Reading a minibinder's interface with primosomal replication protein N

The starting design is an 87-residue helical minibinder that lays its third and fourth helices across the strands and neighbouring loops of its target, primosomal replication protein N from Betaproteobacteria.

Target sequence: MNELVLTGKVLGLDDIRYSPANVPIRNLIIHFEDSSKKNFFKFVEFEINAVMIGDLVKEDLTINETYQFKGFLDRKSKKSNHLIFHIQEYKLRSK

Starting design: SYEKQAEKQVEKIAKLAPKKAKELKKLFKKFMKVVKSGKLDEKAMKDLKKFLDFLVKELKSSKNADLQIAAALAIQASLELIDKIMQ

Predicted structure:
């Protein structure tokens, strides 16, 4: 299982859309940056495409807010070489 | 353990990108030497960054999703190891 815990800022947030089976789907872009207080030199910065599907999908996400996301990494489809992070949980990280 | 996870993912990347395997394993060896010593002088910080830069480049630019996944998991494990020595 390609499980990942990622703390990051929401850079992009799509409108909620629905599958033909009426399952809610929301795509977003997450910016990860290691900003530990003890680290005067940034080691890692990247952006990742992510998706939430089903009952997790709510209107309570905010662009530029930081969350801890839990989920797993996979390819977008069987034929795709593009990565997507499937979010299973999230929690607001206030400063 | 995060050491075992980092080793596992580095091995996956090496198998998926054999042309880069020698450089990757060299960078990982230096990274782990820093982790095991726990000493964070200027050279150690440079060695940590070089390994992470390699992984981030693979995550951002690889056309192989399996390699990108391995890089992301290696980054997470590696950052956890660095956090332990920076406590």
């Amino acid at each position: 299982m390609n499980e990942l815990v990622l703390t990051g800022k929401v850079l992009g947030l799509d409108d909620i859309r629905y599958s033909p089976a009426n399952v809610p789907i929301r795509n977003l872009i997450i910016h990860f940056e290691d900003s530990s207080k003890k680290n005067f030199f940034k080691f890692v910065e990247f952006e990742i495409n992510a998706v939430m599907i089903g009952d997790l999908v709510k209107e309570d996400l905010t662009i530029n807010e930081t969350y801890q996301f839990k989920g797993f990494l996979d390819r977008k489809s069987k034929k795709s070489n593009h990565l997507i992070f499937h979010i299973q949980e999230y929690k607001l990280r206030s400063k | 353990s995060y050491e075992k996870q980092a080793e596992k993912q580095v091995e996956k990347i090496a198998k998926l990108a054999p042309k880069k395997a020698k450089e990757l394993k060299k960078l990982f060896k230096k990274f782990m030497k820093v982790v095991k010593s726990g000493k964070l002088d200027e050279k150690a910080m440079k060695d940590l960054k070089k390994f992470l830069d390699f992984l981030v480049k693979e995550l951002k630019s690889s056309k192989n999703a399996d390699l990108q996944i391995a890089a992301a998991l290696a980054i997470q494990a590696s950052l956890e190891l660095i956090d332990k020595i920076m406590q």

Helix 3 rests on the target's F43, V44 and F46. Helix 4 runs from the target's R75 and L83, past L4, to F32 and K38. All structures and binding effects here are computed by a model, not measured. Each step makes two substitutions in the binder's parent sequence, the best design so far, and is judged against it.

1. The first step makes I69N and Q87Y. I69 packs against the target's N2, L73, D74 and L83, while Q87 grazes its K38. If only variants predicted to improve binding are worth making, does this one qualify? Result: It doesn't; predicted binding goes down. The model cannot place the variant confidently. Polar asparagine probably suits the target's leucines poorly, though Q87Y may contribute.

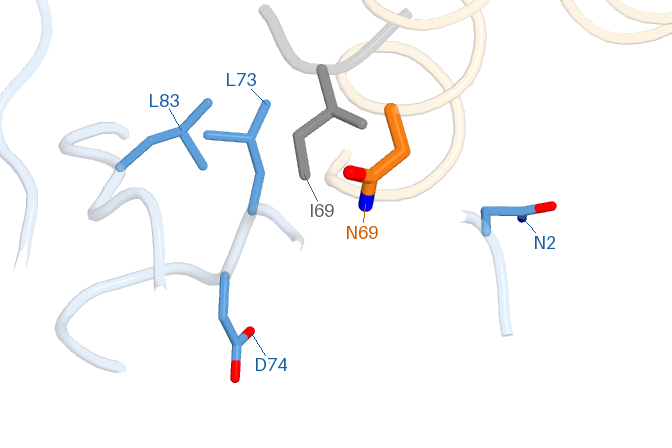
I69N beside the target's N2, L73, D74 and L83, with the old side chain gray, the new one orange and target residues blue. These views use one predicted model apiece and draw its polar contacts as dashes; the text goes by what most predictions agree on, which may be fewer bonds.

2. L52R and L79V replace leucines that touch the target's F43 and V44, and its F32, D34 and V44, respectively. Is the pair likely to harm binding? Result: Yes, it is predicted to be harmful. No reliable pose emerges. Arginine brings charge to a greasy patch and valine has less reach than leucine, so either could be responsible.

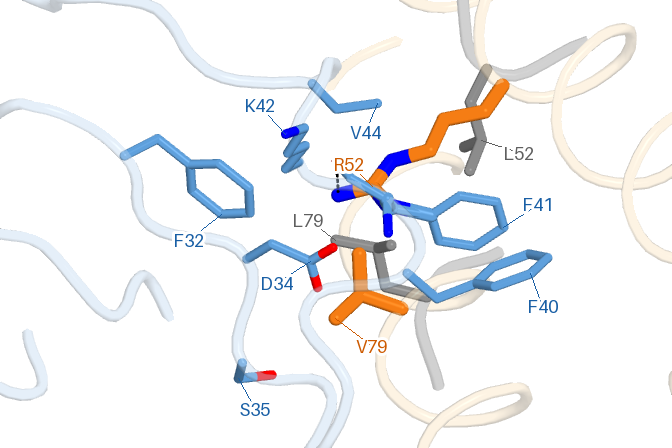
L52R and L79V with the target's F32, D34, F41 and V44.

3. K63R alters a loop residue whose backbone hydrogen-bonds to the target's N81, and L79P replaces the helix 4 leucine lying on its F32, D34 and V44. Should the pair be avoided? Result: Yes, predicted binding drops sharply. The placement is uncertain. Proline is the likelier cause, since it lacks the backbone NH that a helix uses for hydrogen bonding.

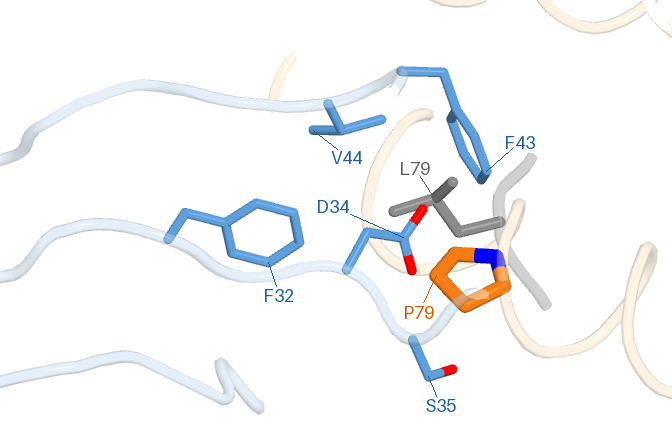
L79P near the target's F32, D34, F43 and V44.

4. L59R changes a leucine resting on the target's F46, and I69T changes the isoleucine against its N2, L73, D74 and L83. Is predicted binding lower or higher afterward? Result: Much lower. With no dependable pose, we can only infer that making two hydrophobic contacts more polar costs too much packing.

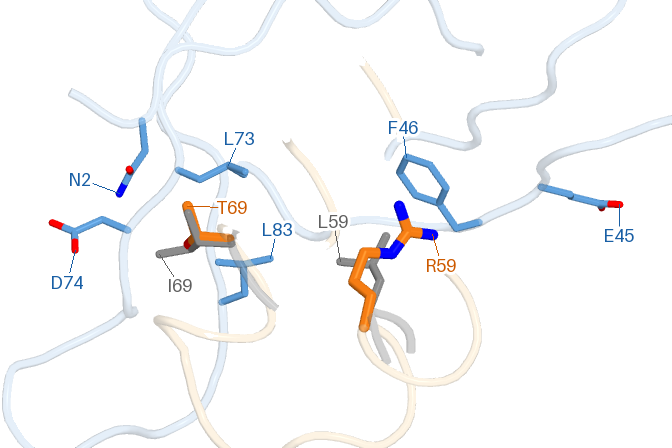
I69T and L59R, laid onto the parent's pose, with the target's F46, L73 and L83.

5. L48K replaces a leucine on the target's F43. K60Y replaces a lysine that lies against the target's F46 and hydrogen-bonds to its E45 backbone. Does this variant qualify as a predicted improvement? Result: It doesn't; computed binding falls steeply. The model settles on no clear arrangement. Charge at 48 may disturb hydrophobic packing, or a rigid ring at 60 may fit less well than flexible lysine.

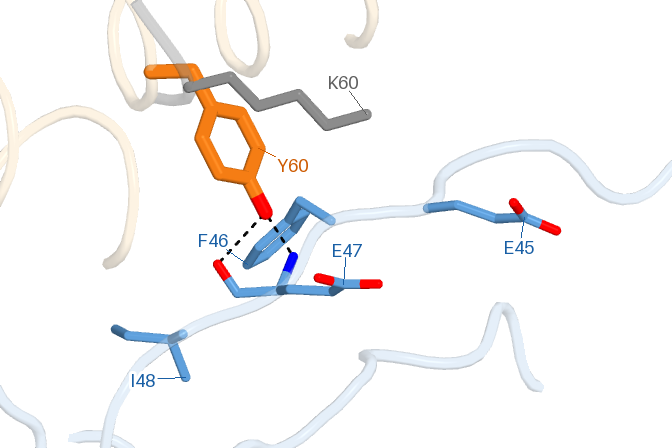
K60Y beside the target's E45, F46, E47 and I48.

6. K63G removes the side chain from the residue whose backbone bonds to the target's N81, and Q87E changes the terminal residue that brushes its K38. Is this likely to be harmful? Result: No, it is predicted to be neutral, and the parent stays. G63 keeps the hydrogen bond, which needs only a backbone, and E87 makes no lasting contact. Neither original side chain appears essential.

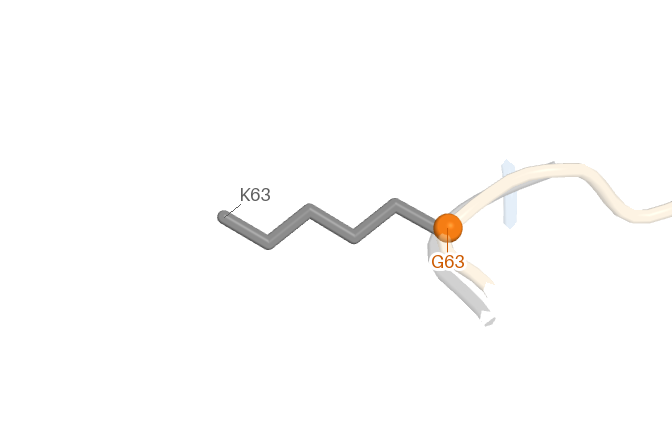
K63G, with no target residue close enough to be drawn.

7. A72K lengthens an alanine that only just reaches the target's L4 and L73, while Q87H again changes the residue near its K38. Should these substitutions be avoided? Result: Yes, modelled binding drops a long way. No trustworthy pose is found. A long, charged lysine among leucines is the more plausible problem, given that position 87 has already tolerated a change.

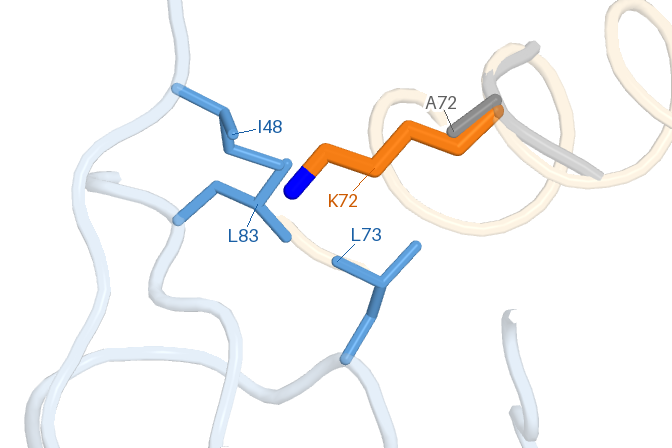
A72K, laid onto the parent's pose, with the target's I48, L73 and L83.

8. L52F changes the leucine on the target's F43 and V44, and A72V changes the alanine skimming its L4 and L73. Is predicted binding lower or higher? Result: Much higher, and this variant becomes the parent sequence. F52 adds the target's F41 to its contacts, and V72 packs against the target's L4, F46 and L73. Nearby, the binder's A65 reaches the target's H82, and its Q68 hydrogen-bonds to the target backbone at N81 and L83, although K63 loses its bond. Fuller hydrophobic packing probably explains the gain, but neither substitution can claim it alone.

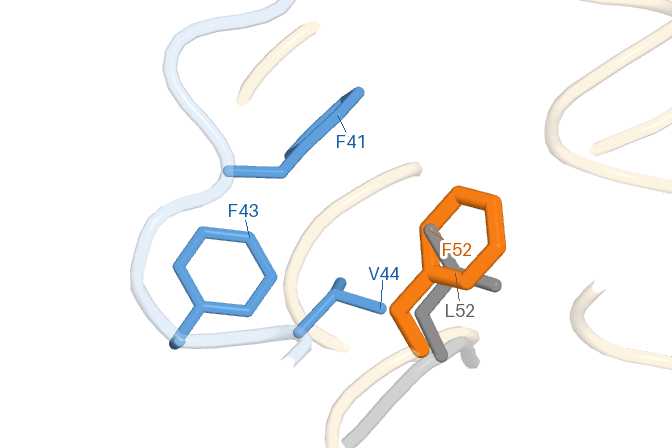
L52F with the target's F41, F43 and V44.

9. K49I replaces a lysine lying on the target's F43, and L73R replaces the binder leucine that meets the target's N2 and L73. On a budget reserved for predicted gains, does the pair qualify? Result: It doesn't; expected binding goes down heavily. The pose becomes uncertain. Arginine may be hard to accommodate against a leucine, though K49I could share the blame.

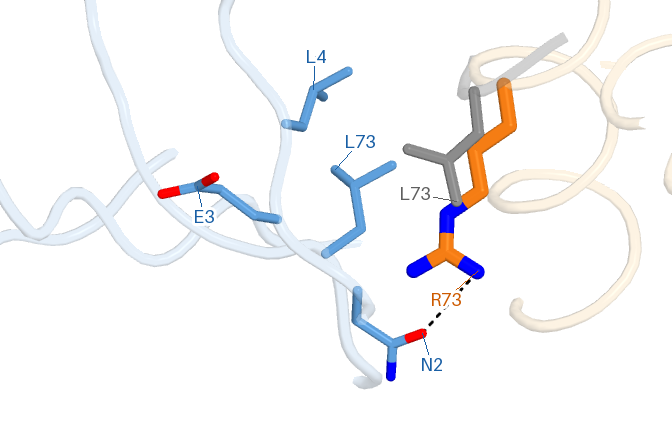
L73R near the target's N2, E3, L4 and L73.

10. A65G trims an alanine that nestles against the target's R75, N81 and H82 and shares a backbone hydrogen bond with N81. I69F changes the isoleucine on the target's N2, L73, D74 and L83. Is harm to binding likely? Result: Yes, the predicted harm is large. The model offers no firm placement. Glycine may loosen the start of helix 4, and phenylalanine, though hydrophobic, may be the wrong shape for position 69.

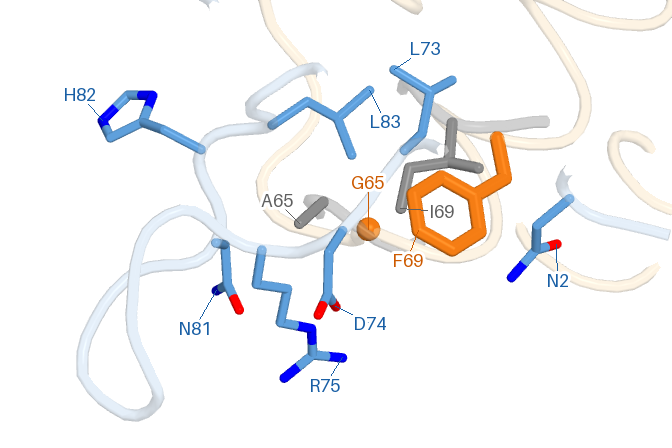
I69F and A65G with the target's L73, R75, N81, H82 and L83.

11. K49R changes the lysine on the target's F43, and F52H changes the ring against its F41, F43 and V44. Should this pair be avoided? Result: Yes, predicted binding drops. R49 keeps its contact and adds a hydrogen bond to the target's K42 backbone, while H52 retains the target's F43 and V44 but loses F41. The more polar ring may suit this patch less well, and the new bond does not rescue the pair.

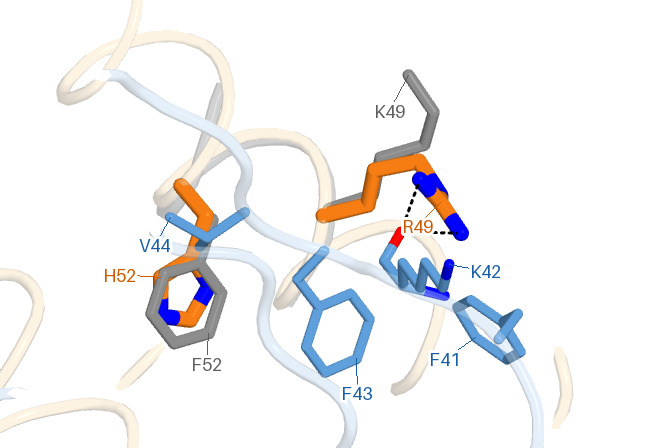
F52H and K49R beside the target's F41, K42, F43 and V44.

12. V72S replaces the valine against the target's L4, F46 and L73. L79F replaces a leucine that now sits on the target's F32 and F41. Is computed binding lower or higher? Result: Far lower. No convincing pose remains. Serine presumably gives up hydrophobic packing, and phenylalanine may crowd the target's rings.

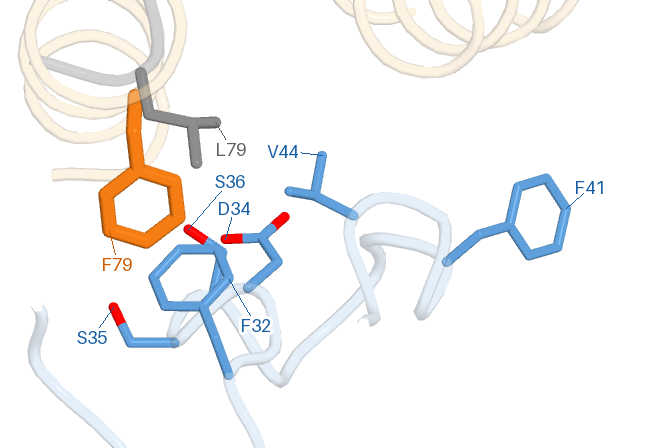
L79F among the target's F32, D34, F41 and V44.

13. F52P replaces the ring on the target's F41, F43 and V44, and M86E replaces a methionine that now only brushes its K38. Does this qualify as a predicted gain? Result: It doesn't; modelled binding is flat, so the parent stays. P52 scarcely reaches the target's V44, while E86 hydrogen-bonds to the target's S36 and K38 backbone. Those bonds might offset the lost packing, but the contacts do not really explain why a helix proline is tolerated. The ring at 52 appears dispensable in this pairing.

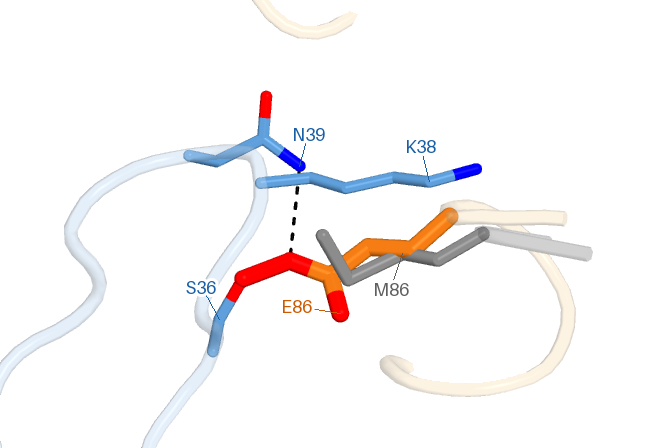
M86E with the target's S36, K38 and N39.

14. V56I enlarges a valine at the edge of the target's V44 and E45, and M86E again replaces the methionine near its K38. Is the pair likely to be harmful? Result: No, the prediction is neutral, and the parent is unchanged. I56 packs on the target's V44 and E86 on its K38. These contacts may be too peripheral to matter much.

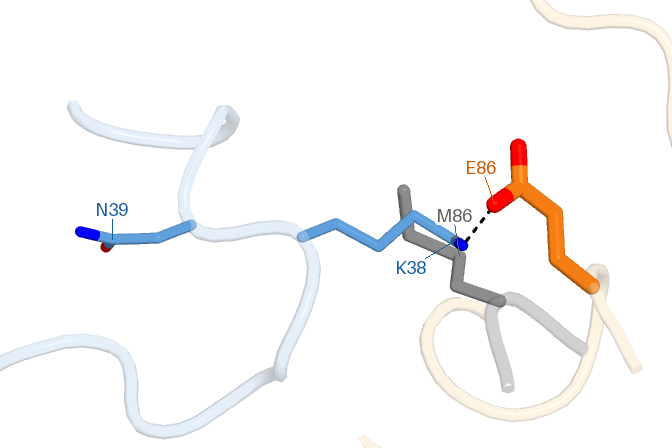
M86E beside the target's K38 and N39.

15. A65Y changes the alanine against the target's R75, N81 and H82. Q68H changes a glutamine that packs on the target's L83 and hydrogen-bonds to its backbone at N81 and L83. Should the pair be avoided? Result: Yes, predicted binding drops greatly. H68 keeps the packing but loses those bonds, Y65 no longer touches the target's H82, and the binder's I69 loses the target's D74. This loop seems to need a close fit, which either ring could spoil.

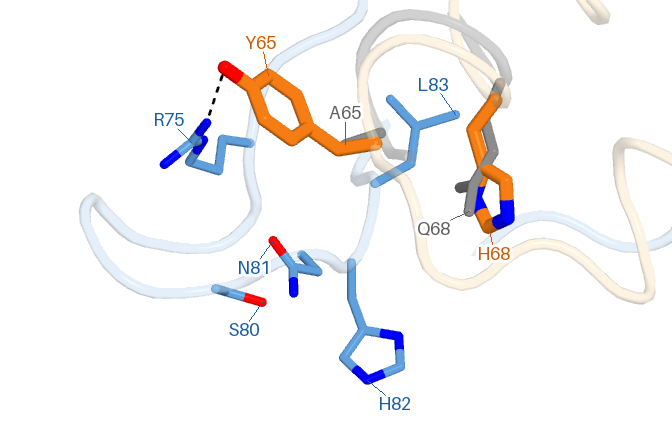
A65Y and Q68H with the target's R75, N81, H82 and L83.

16. K63N changes the loop lysine, now only grazing the target's N81, and L67V changes a helix 4 leucine with no steady target contact. Is predicted binding lower or higher? Result: Higher, and both substitutions enter the parent sequence. N63 still only grazes that residue and V67 stays clear of the target, so the contacts do not explain the gain. An effect on the binder's own shape is possible.

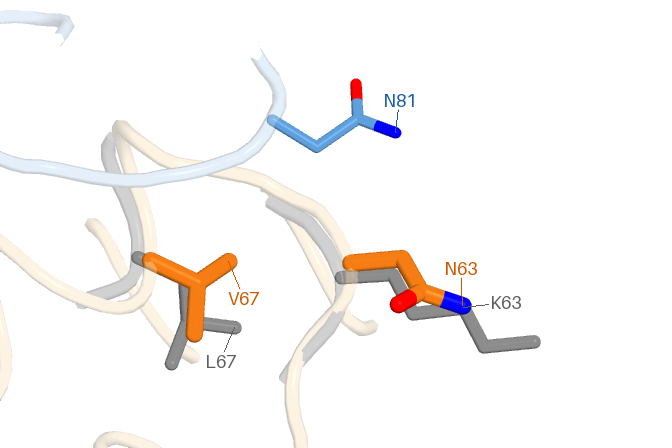
K63N and L67V near the target's N81.

17. F52A removes the ring lying on the target's F43 and V44, and I75R replaces an isoleucine on its F46. If only predicted improvements count, does this variant qualify? Result: It doesn't; computed binding goes down sharply. A52 keeps only the target's F43. R75 still touches the target's F46 and hydrogen-bonds to its V44 backbone, and the binder's K49 and D53 also gain bonds to the target backbone. Since proline was tolerated at 52, charge at 75 is a reasonable suspect, though it is not tested alone.

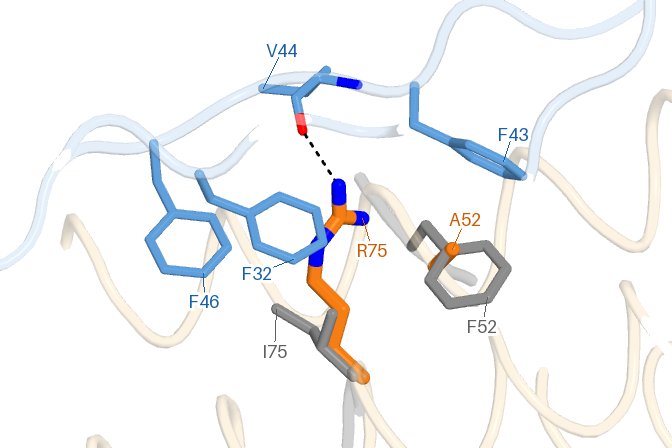
I75R and F52A with the target's F32, F43, V44 and F46.

18. Q9R in helix 1 and I82V in helix 4 change residues that have no steady target contact in this parent. Are they likely to harm binding? Result: No, they are predicted to be neutral, and the parent stays. R9 hydrogen-bonds to the target's M1 backbone and N2, and V82 touches its F41, while the binder's L40 loses the target's F40. These shifts at the rim may simply balance out.

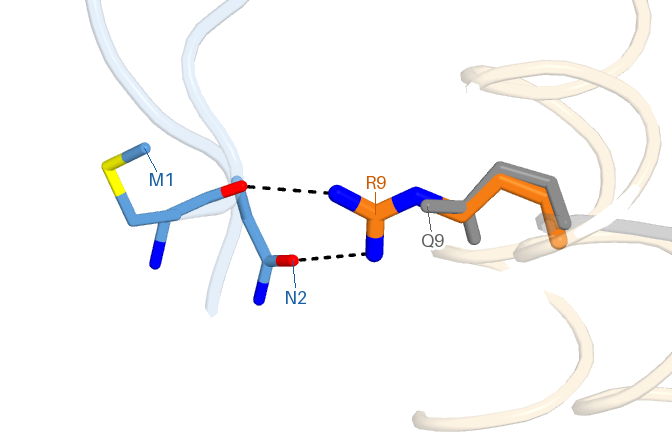
Q9R beside the target's M1 and N2.

19. K8A and Q9R change neighbouring helix 1 residues, neither in regular contact with the target. Should they be avoided? Result: Not necessarily; predicted binding is essentially the same, and the parent stays. A8 makes no steady contact, and R9 again hydrogen-bonds to the target's N2. Such an exposed bond probably adds little, because water competes for it.

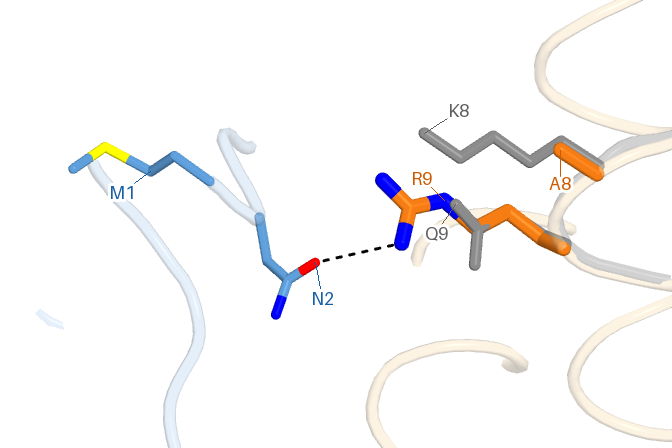
Q9R and K8A near the target's M1 and N2.

The best design is the parent from step 16, carrying L52F, K63N, L67V and A72V. Its interface is modelled with confidence, and its predicted binding is far better than the starting design's.

Final design: SYEKQAEKQVEKIAKLAPKKAKELKKLFKKFMKVVKSGKLDEKAMKDLKKFFDFLVKELKSSNNADVQIAAVLAIQASLELIDKIMQ

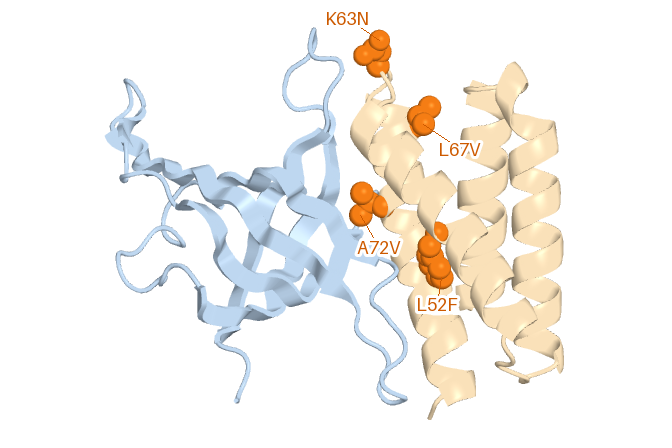
The whole final complex, with the target pale blue, the binder pale orange and side chains that differ from the start as orange spheres.

What does this target want from a binder? Since every substitution has a partner, single positions are judged by inference, but the predictions favor a closely fitted hydrophobic face. On helix 4, that means isoleucine at 69, valine at 72 and leucine at 73 over the target's N2, L4, L73 and L83, with isoleucine at 75 on its F46 and leucine at 79 on its F32. On helix 3, phenylalanine at 52 covers the target's F43 and V44, although it is not indispensable, and L59 and K60 lie on the target's F46.

Beside the target's N81 loop, the predictions favor a small alanine at 65 and a glutamine at 68 that can bond to the target backbone. The binder's D66 keeps a salt bridge to the target's R75, and its Q76 a bond to the target's V5 backbone, though neither is tested. Binder positions 8, 9, 63, 86 and 87 appear more forgiving. The predictions argue against charged or polar side chains in the hydrophobic face, rings at 65, 69 or 79, proline at 79, and trading packing for extra hydrogen bonds at the center of the interface.